# Reading a Minibinder Interface on a DUF3574 Protein

The target is a DUF3574 domain-containing protein from Nitrospirota: MMDGSRKKHPLRPLPFLLLLGLLFTSMTGCATDGNTRPISPSIGRQGTVLISDTLFFGLSTARGPVGAAEWNDFLRDIVTPRFPDGFTYWEANGQWRGADNRLVQERSMVLQIIHPDTFQAESAIQEIIHRYEQQYEQDSVLRLRDAVQVWF

The starting design is a 72-residue minibinder: MLTYFEYEADGVTGEIEIESDDQSTSLLKKVFKIAKKELKKKNPDVDLDSVILTYIDEDGDEYDHLNPFYND

A model of the two together, with the target as the first chain:
Amino acid sequence: MMDGSRKKHPLRPLPFLLLLGLLFTSMTGCATDGNTRPISPSIGRQGTVLISDTLFFGLSTARGPVGAAEWNDFLRDIVTPRFPDGFTYWEANGQWRGADNRLVQERSMVLQIIHPDTFQAESAIQEIIHRYEQQYEQDSVLRLRDAVQVWF
Amino acid sequence: MLTYFEYEADGVTGEIEIESDDQSTSLLKKVFKIAKKELKKKNPDVDLDSVILTYIDEDGDEYDHLNPFYND
């Protein structure tokens, strides 16, 4: 029944901005203390519960290393459209024991995305992983997923 | 609210409507259990580890790739 109108779209999560917007509405009557630091949470106030996804992307491929330009293109074309509210990434060095019991060392890019726990966000994370694995012929992307409390 | 999913394994498909205020991934384990039960009735030889689940929102947009972490 809904076959011909179905479309594949990037995730349209509840915008992370709505959560920031709730915090932002307090600023219209707010006296910032003249400091750029966020207001510290009071004892007993719970933060917003969100998901922190941490993804580890290997930078070694059969065709050579993933360069900065390629990584920036991946962020622009794949990650940003799915999580436009923001994310953090950094370069790291990994070491693990391979299947032949030899140590493998590899540079990695770590991508941390904090998002609501929704079906849409989950689909977006898995699509990001899938697209990287296919584009760079990687066997897997290590994923860590935690529920976290977030204050601003 | 009514939440709508489609499932598929080995060419066998179906639909699940579930009434829940929970719009988070915590619901997905329950939905996978339902899908597996229905699939087994339709095809006793189905590979239940291959089940694909798709969420369909109110606009008809599809959100797939829900499978690897919640299908156990």

The site centres on a target helix bearing Phe119, Glu122, Ser123 and Gln126. Nearby are the target's Asp117 in a loop, Arg145 on a strand, and a basic N-terminal stretch that includes Arg6, Lys8 and Arg12. The binder approaches with its first helix and its first, third and fourth strands.

All structures and binding changes here come from computation, not experiment. Each step mutates the binder and is compared with the running best, initially the starting design.

## Step 1: Phe5→Tyr

What does adding a hydroxyl through Phe5→Tyr do?

Prediction: The variant is far less likely to bind, by the model, and is set aside. On the binder's first strand, Phe5 rests against target Phe119. With tyrosine, no reliable complex emerges. A plausible reading is that this nonpolar spot has neither room nor a partner for a hydroxyl.

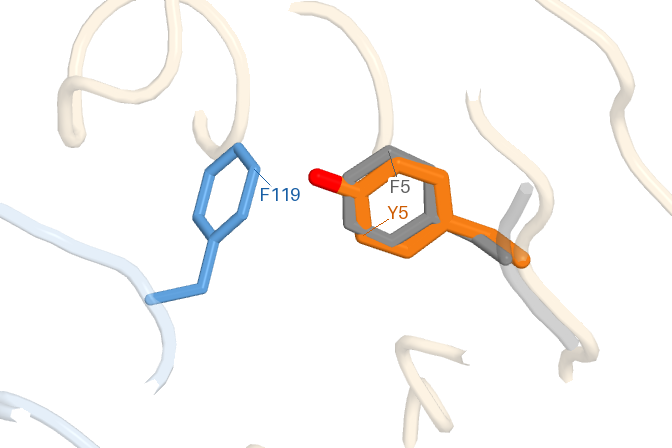
Phe5→Tyr near target Phe119, with the old side chain gray, the new one orange and target residues blue. Each close-up shows one of several predicted models, with close polar atoms joined by dashes; only those that persist from model to model count as bonds in the text.

## Step 2: Phe5→Tyr and Glu6→Gln

What if Phe5→Tyr comes with Glu6→Gln?

Prediction: The effect is strongly negative, and the start remains the running best. Binder Glu6 only grazes target Arg6, and removing its charge does not restore a dependable placement. Tyr5 already had this effect alone, so we learn little about glutamine.

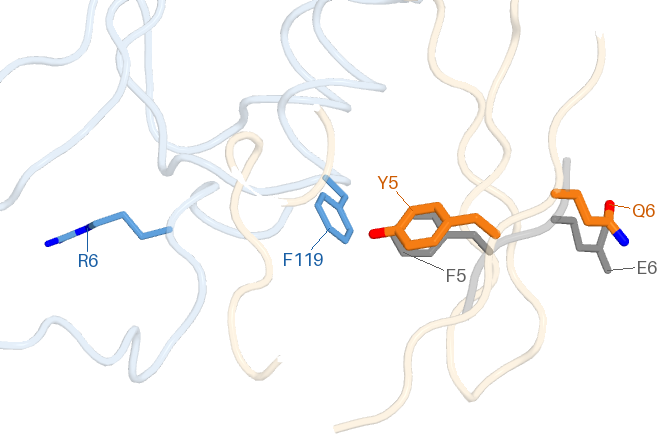
Phe5→Tyr and Glu6→Gln with target Arg6 and Phe119.

## Step 3: Thr3→Ser and Tyr4→Glu

How does the first strand take Thr3→Ser with Tyr4→Glu?

Prediction: The design is about level by the score and is not kept. Threonine and serine at position 3 both just brush target Phe119, while position 4 has no lasting contact either way. The binder shifts, its Leu28 gaining target Glu122 as its His65 leaves Gln126. Neither mutated side chain appears to contribute much.

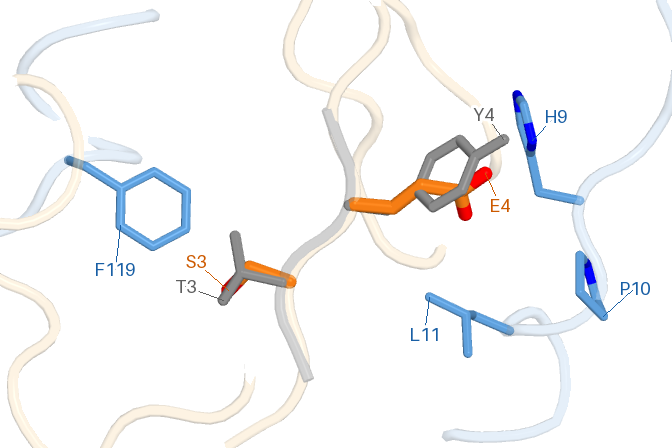
Thr3→Ser and Tyr4→Glu with target His9, Pro10, Leu11 and Phe119.

## Step 4: Thr25→Leu and Glu62→Asp

What follows from Thr25→Leu together with Glu62→Asp?

Prediction: Expected binding hardly moves, so the start stays. In the binder's first helix, Thr25 hydrogen-bonds to target Asp117 and Arg145. Leucine loses those side-chain bonds but keeps a backbone bond to Asp117 and packs against Glu122 and Arg145. On the fourth strand, the shorter Asp62 trades a salt bridge with target Lys8 for a hydrogen bond to His9. Gains and losses may simply balance.

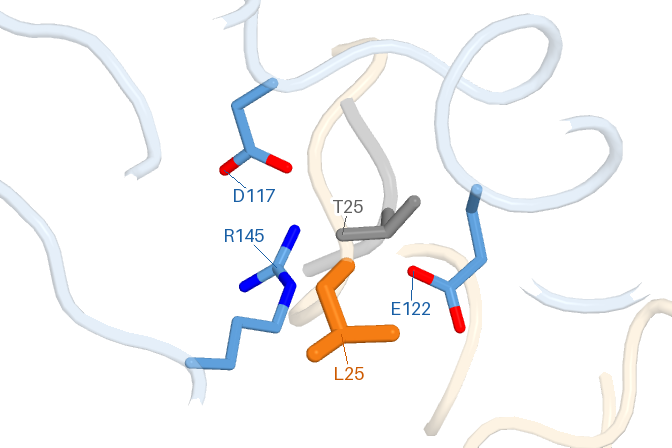
Thr25→Leu with target Asp117, Glu122 and Arg145.

## Step 5: Ser24→Asn and Tyr63→Ser

Where do Ser24→Asn and Tyr63→Ser leave the design?

Prediction: It is about as likely to bind as before, by the model, and neither mutation is retained. Loop position 24 still touches target Asp117. On the fourth strand, serine gives up the contacts that Tyr63 made with target Leu11, Gln120 and Ser123. The binder repositions and brings its Phe69 against target Glu122, which may offset the missing ring.

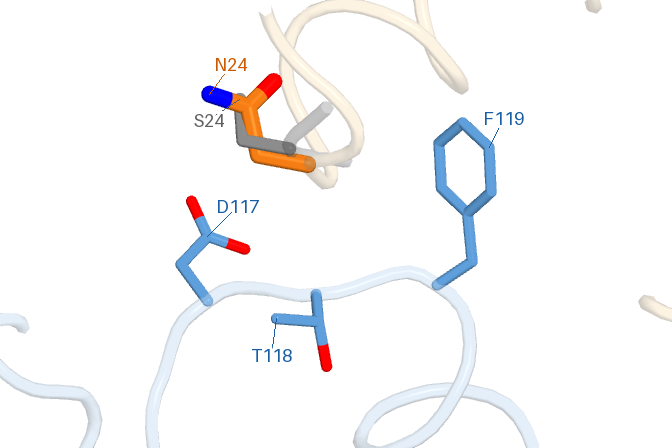
Ser24→Asn with target Asp117, Thr118 and Phe119.

## Step 6: Asp61→Tyr and His65→Tyr

What happens when Asp61→Tyr and His65→Tyr put tyrosines on the fourth strand?

Prediction: The effect is roughly neutral, and the running best is unchanged. Position 61 loses its salt bridge to target Arg12. Position 65 moves from target Gln126 and Glu127 to lie against Phe119, Glu122 and Ser123, hydrogen-bonding to the Phe119 backbone. The target helix seems to accommodate a larger polar ring, though the pair brings no net gain.

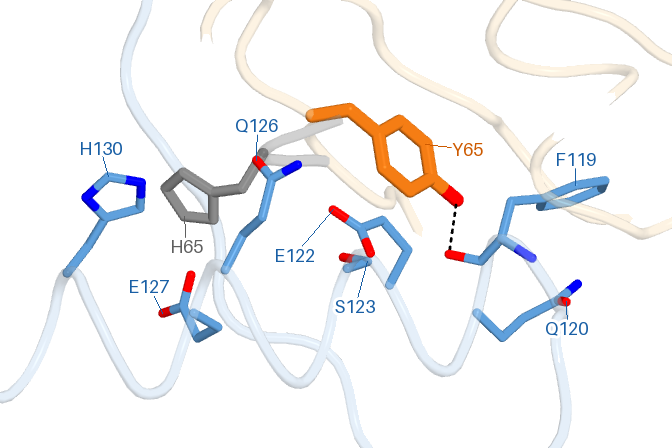
His65→Tyr with target residues including Phe119, Glu122, Ser123 and Gln126.

## Step 7: Ser24→Thr and Leu27→Gln

How do Ser24→Thr and Leu27→Gln compare with the start?

Prediction: This design is expected to be a stronger binder and becomes the running best. Thr24 touches target Asp117 as serine did. In the first helix, Leu27 lay against target Phe119, whereas Gln27 finds no consistent partner in the shifted complex. These contacts do not explain the gain, and neither mutation can take the credit alone.

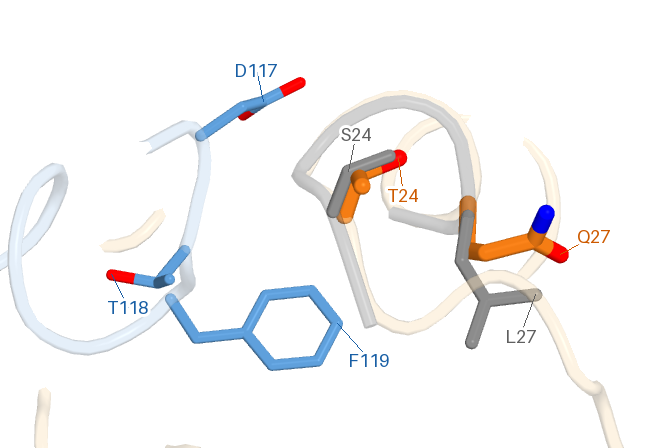
Ser24→Thr and Leu27→Gln with target Asp117, Thr118 and Phe119.

## Step 8: Thr25→Glu and His65→Lys

What comes of introducing charges with Thr25→Glu and His65→Lys?

Prediction: The pair is predicted to diminish binding sharply and is dropped. Thr25 had bonded to target Asp117 and Arg145, and His65 had touched Gln126. Now the model cannot place the binder with confidence. Both positions accepted uncharged replacements earlier, so charge is a reasonable suspect, especially glutamate near the target's acidic Asp117 and Glu122. Either mutation could be responsible.

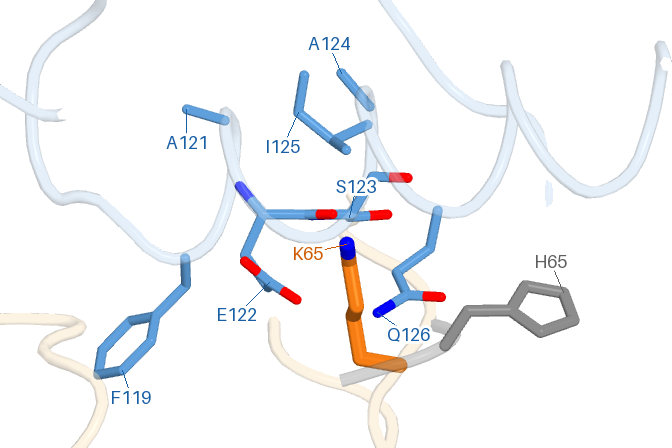
His65→Lys with target Phe119 and Ala121 through Gln126.

## Step 9: Phe5→Leu and Glu6→Trp

How does the design respond to Phe5→Leu with Glu6→Trp?

Prediction: It is far inferior by the score and is discarded. In the running best, binder Phe5 contacts target Phe119, and binder Glu6 forms a salt bridge with target Arg6. The variant removes both the phenyl ring and the charge, and has no trustworthy docked structure. Taken with Tyr5, this suggests that phenylalanine fits closely, although Trp6 could also be the cause.

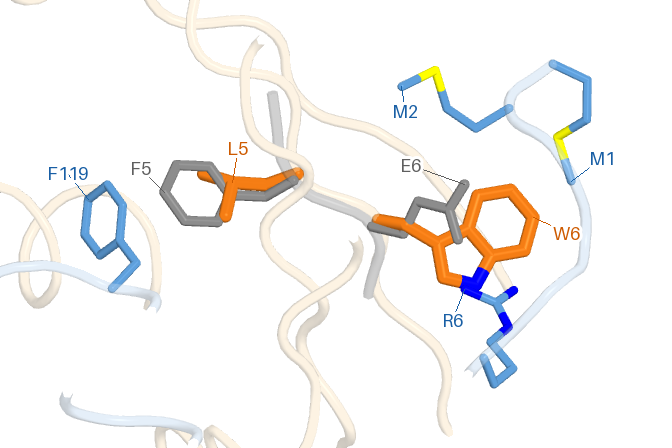
Phe5→Leu and Glu6→Trp with target Met1, Met2, Arg6 and Phe119.

## Step 10: Asp45→Asn

Does removing a charge with Asp45→Asn matter?

Prediction: Expected binding is essentially unchanged, and the mutation is not kept. This loop position makes no sustained contact with the target in either form, which probably explains the indifference. Elsewhere, binder Asn67 gains a hydrogen bond to target Glu122 while His65 loses Gln126.

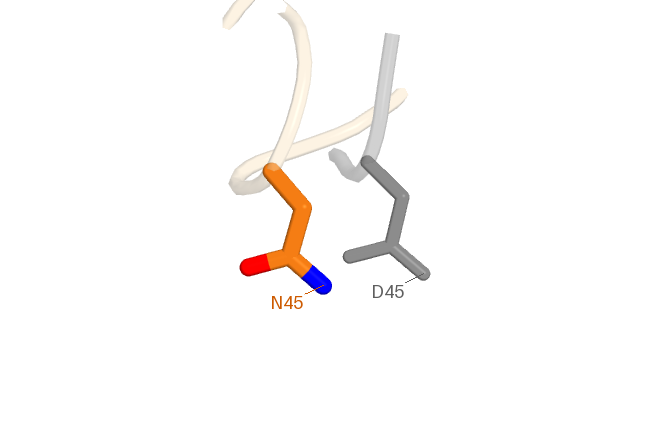
Asp45→Asn, with no target residue near enough to draw.

## Step 11: Glu62→Pro

What does Glu62→Pro do in the fourth strand?

Prediction: The variant ties with the running best by the score and does not replace it. Glu62, now paired with target Arg6, gives way to a proline with no regular target contact. The binder shifts, and its Gln27 reaches target Phe119. The salt bridge appears dispensable, perhaps because the target's N-terminal stretch can adopt several arrangements.

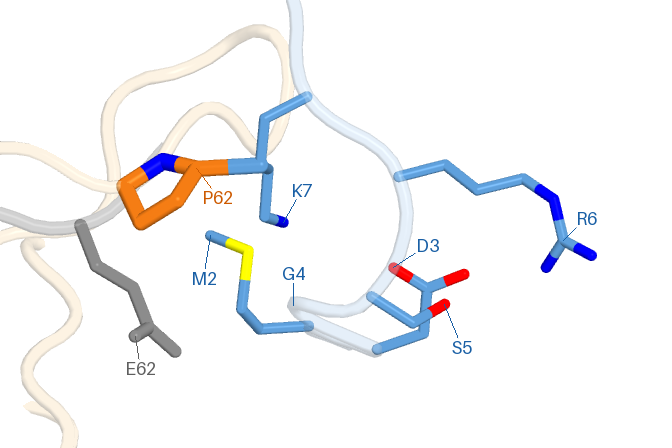
Glu62→Pro with target Met2 through Lys7.

## Step 12: Gln23→Ser

What is the effect of shortening a loop residue with Gln23→Ser?

Prediction: The effect is about nil, so Gln23 stays. Glutamine skims target Asp117, Thr118 and Phe119, and serine skims only Asp117. As the binder shifts, its Thr24 takes over the hydrogen bonds to Asp117 from Thr25. That handover may be why so little changes.

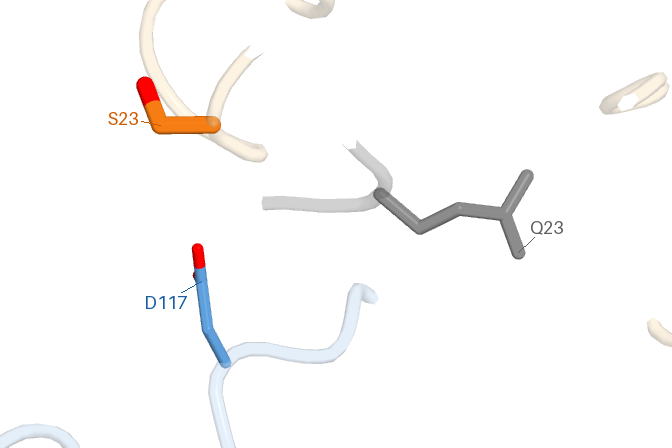
Gln23→Ser with target Asp117.

## Step 13: Asp59→Asn and Tyr70→Arg

What do the loop mutations Asp59→Asn and Tyr70→Arg bring?

Prediction: The design is expected to be neither a stronger nor a weaker binder, and is left behind. Position 59 stays out of regular contact. Arg70 loses the hydrogen bond from Tyr70 to target Arg145, an unlikely partner for another positive charge. New contacts may compensate: binder Asp61 pairs with target Lys8, and His65 reaches Glu127 and His130.

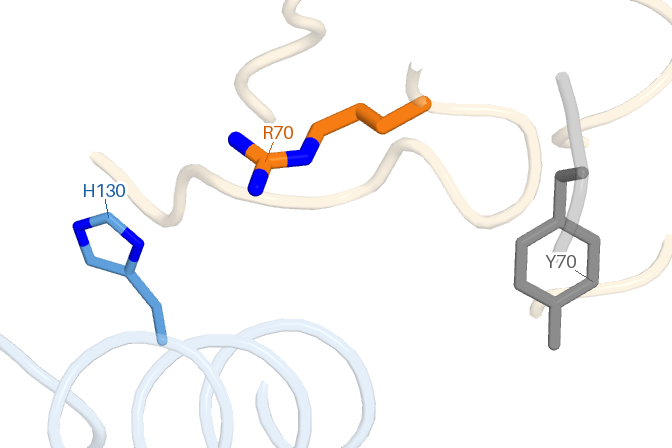
Tyr70→Arg with target His130.

## Step 14: Glu62→Pro and Tyr63→Thr

What if Glu62→Pro is joined by Tyr63→Thr?

Prediction: This variant is much less likely to bind, by the model, and is not carried forward. Glu62 had paired with target Arg6, and Tyr63 had covered Gln120 and Ser123. No convincing complex remains. Proline alone was tolerated, which points to Thr63 or the combination. Since Ser63 was tolerated in an earlier design, the ring is not always required. Adjacent changes may together unsettle the strand.

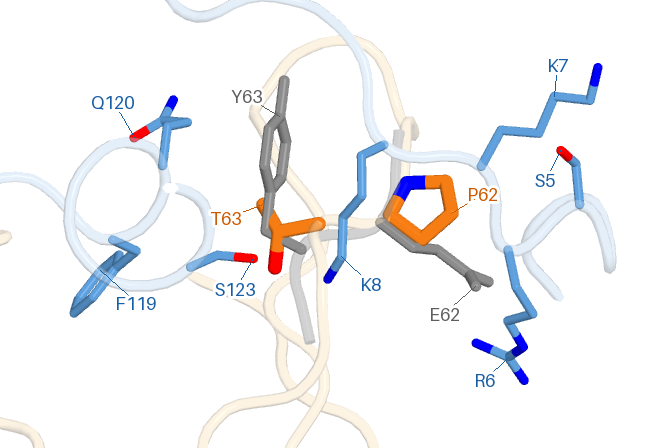
Glu62→Pro and Tyr63→Thr with target residues including Arg6, Gln120 and Ser123.

## Step 15: Pro68→Asn

How does Pro68→Asn fare in the loop after the fourth strand?

Prediction: It is predicted to boost binding and joins Thr24 and Gln27 in the running best. Pro68 barely reached target Gln126. Now the backbones of both Asn68 and Asn67 hydrogen-bond to it, and binder His65 packs against target Glu127 and His130. Replacing proline frees the backbone and supplies an amide hydrogen, which plausibly helps the loop meet the target helix.

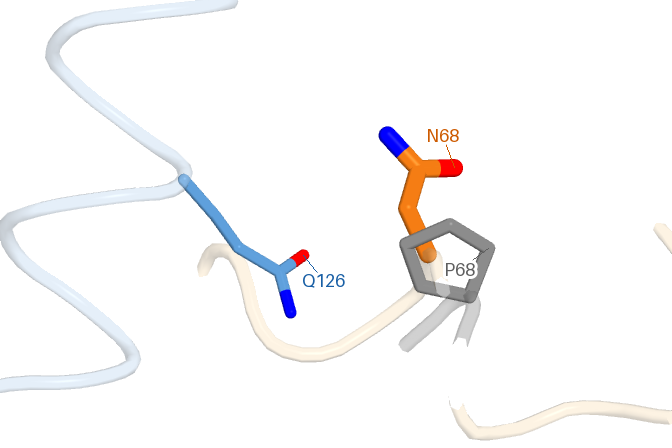
Pro68→Asn with target Gln126.

## Step 16: Thr3→Leu and Leu66→Gly

What results from Thr3→Leu combined with Leu66→Gly?

Prediction: The effect is positive, and both mutations enter the running best. Leu3 contacts target Phe119 as threonine did in the preceding design, but with a more hydrophobic side chain. Gly66 gives up leucine's packing on target Glu122 and Ser123 and bonds to Gln126 through its backbone. In the shifted complex, binder Gln23 also forms a backbone-to-backbone hydrogen bond with Phe119. Better cover for that ring, a closer strand, or both may explain the gain.

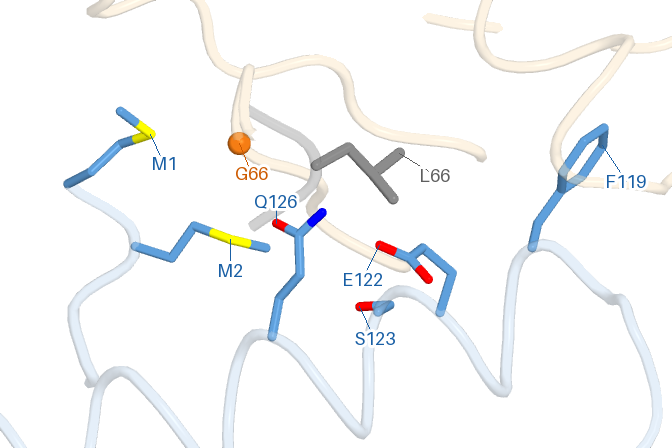
Leu66→Gly with target residues including Phe119, Glu122, Ser123 and Gln126.

## Step 17: Gly66→Ala and Phe69→Leu

What changes with Gly66→Ala and Phe69→Leu?

Prediction: The score is much the same, so Gly66 and Phe69 stay. Alanine preserves the backbone bond to target Gln126, suggesting that a methyl group fits here. Loop position 69 exchanges packing on target Glu122 for packing on Gln126.

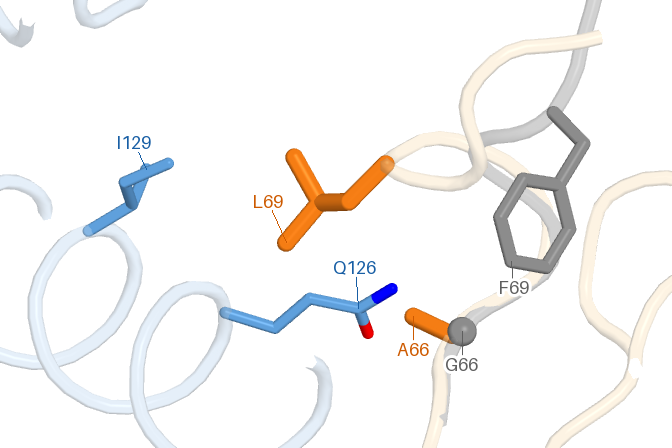
Gly66→Ala and Phe69→Leu with target Gln126 and Ile129.

## Step 18: Asn67→Thr

What about Asn67→Thr, in the same loop?

Prediction: The variant is expected to be a much weaker binder and is not kept. Asn67 only brushes target Met1, yet with threonine the model finds no secure arrangement. That contact cannot account for the drop. Perhaps the loop needs a backbone shape that asparagine adopts more easily than β-branched threonine.

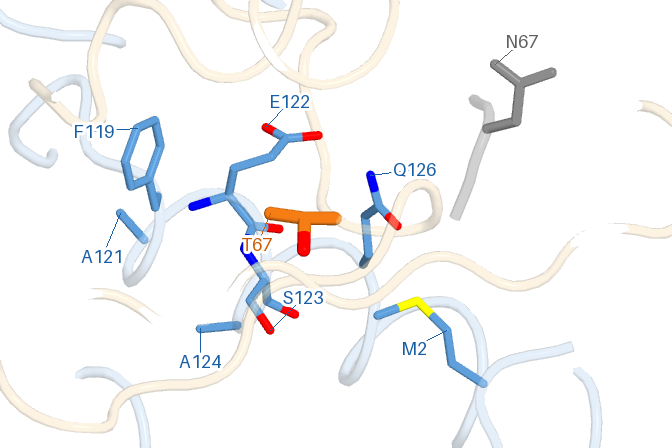
Asn67→Thr with target residues including Met2, Glu122, Ser123 and Gln126.

## What this target wants

The overall best is the design from step 16: MLLYFEYEADGVTGEIEIESDDQTTSQLKKVFKIAKKELKKKNPDVDLDSVILTYIDEDGDEYDHGNNFYND

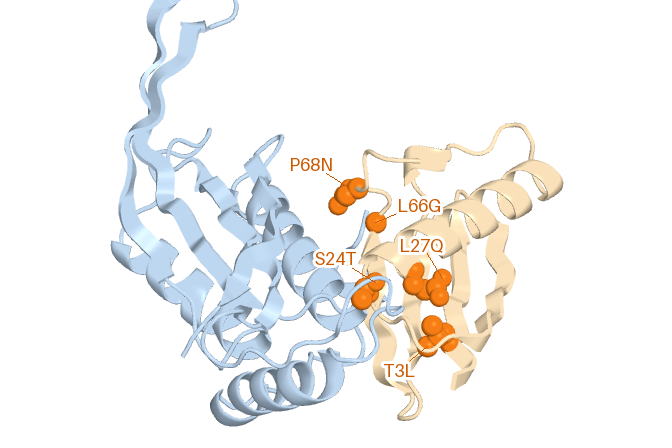
The final complex, with the target pale blue, the binder pale orange and side chains that differ from the start as orange spheres.

It carries Thr3→Leu, Ser24→Thr, Leu27→Gln, Leu66→Gly and Pro68→Asn. It is far superior to the start by the score, and its interface is modelled with confidence.

The predictions favor a largely nonpolar pocket around target Phe119, built from binder Leu3, Phe5, Leu28 and Tyr55, with Gln23, Gln27 and His65 also touching the ring. Beside it, they favor uncharged residues at 24 and 25, where Thr25 bonds to target Asp117 and Arg145.

Along the target helix, they favor an accessible binder backbone, with Asp64 bonding to target Ser123 and a small residue at 66 bonding to Gln126. Histidine at 65 reaches the Phe119 backbone, Tyr63 covers Gln120 and Ser123, and asparagine suits 67 and 68. Individual salt bridges to the target's N-terminal stretch appear to matter less.

The predictions argue against tyrosine at 5, threonine at 67 and proline at 68. They also warn against Leu5 with Trp6, Glu25 with Lys65, and Pro62 with Thr63, where the blame cannot be assigned to a single residue.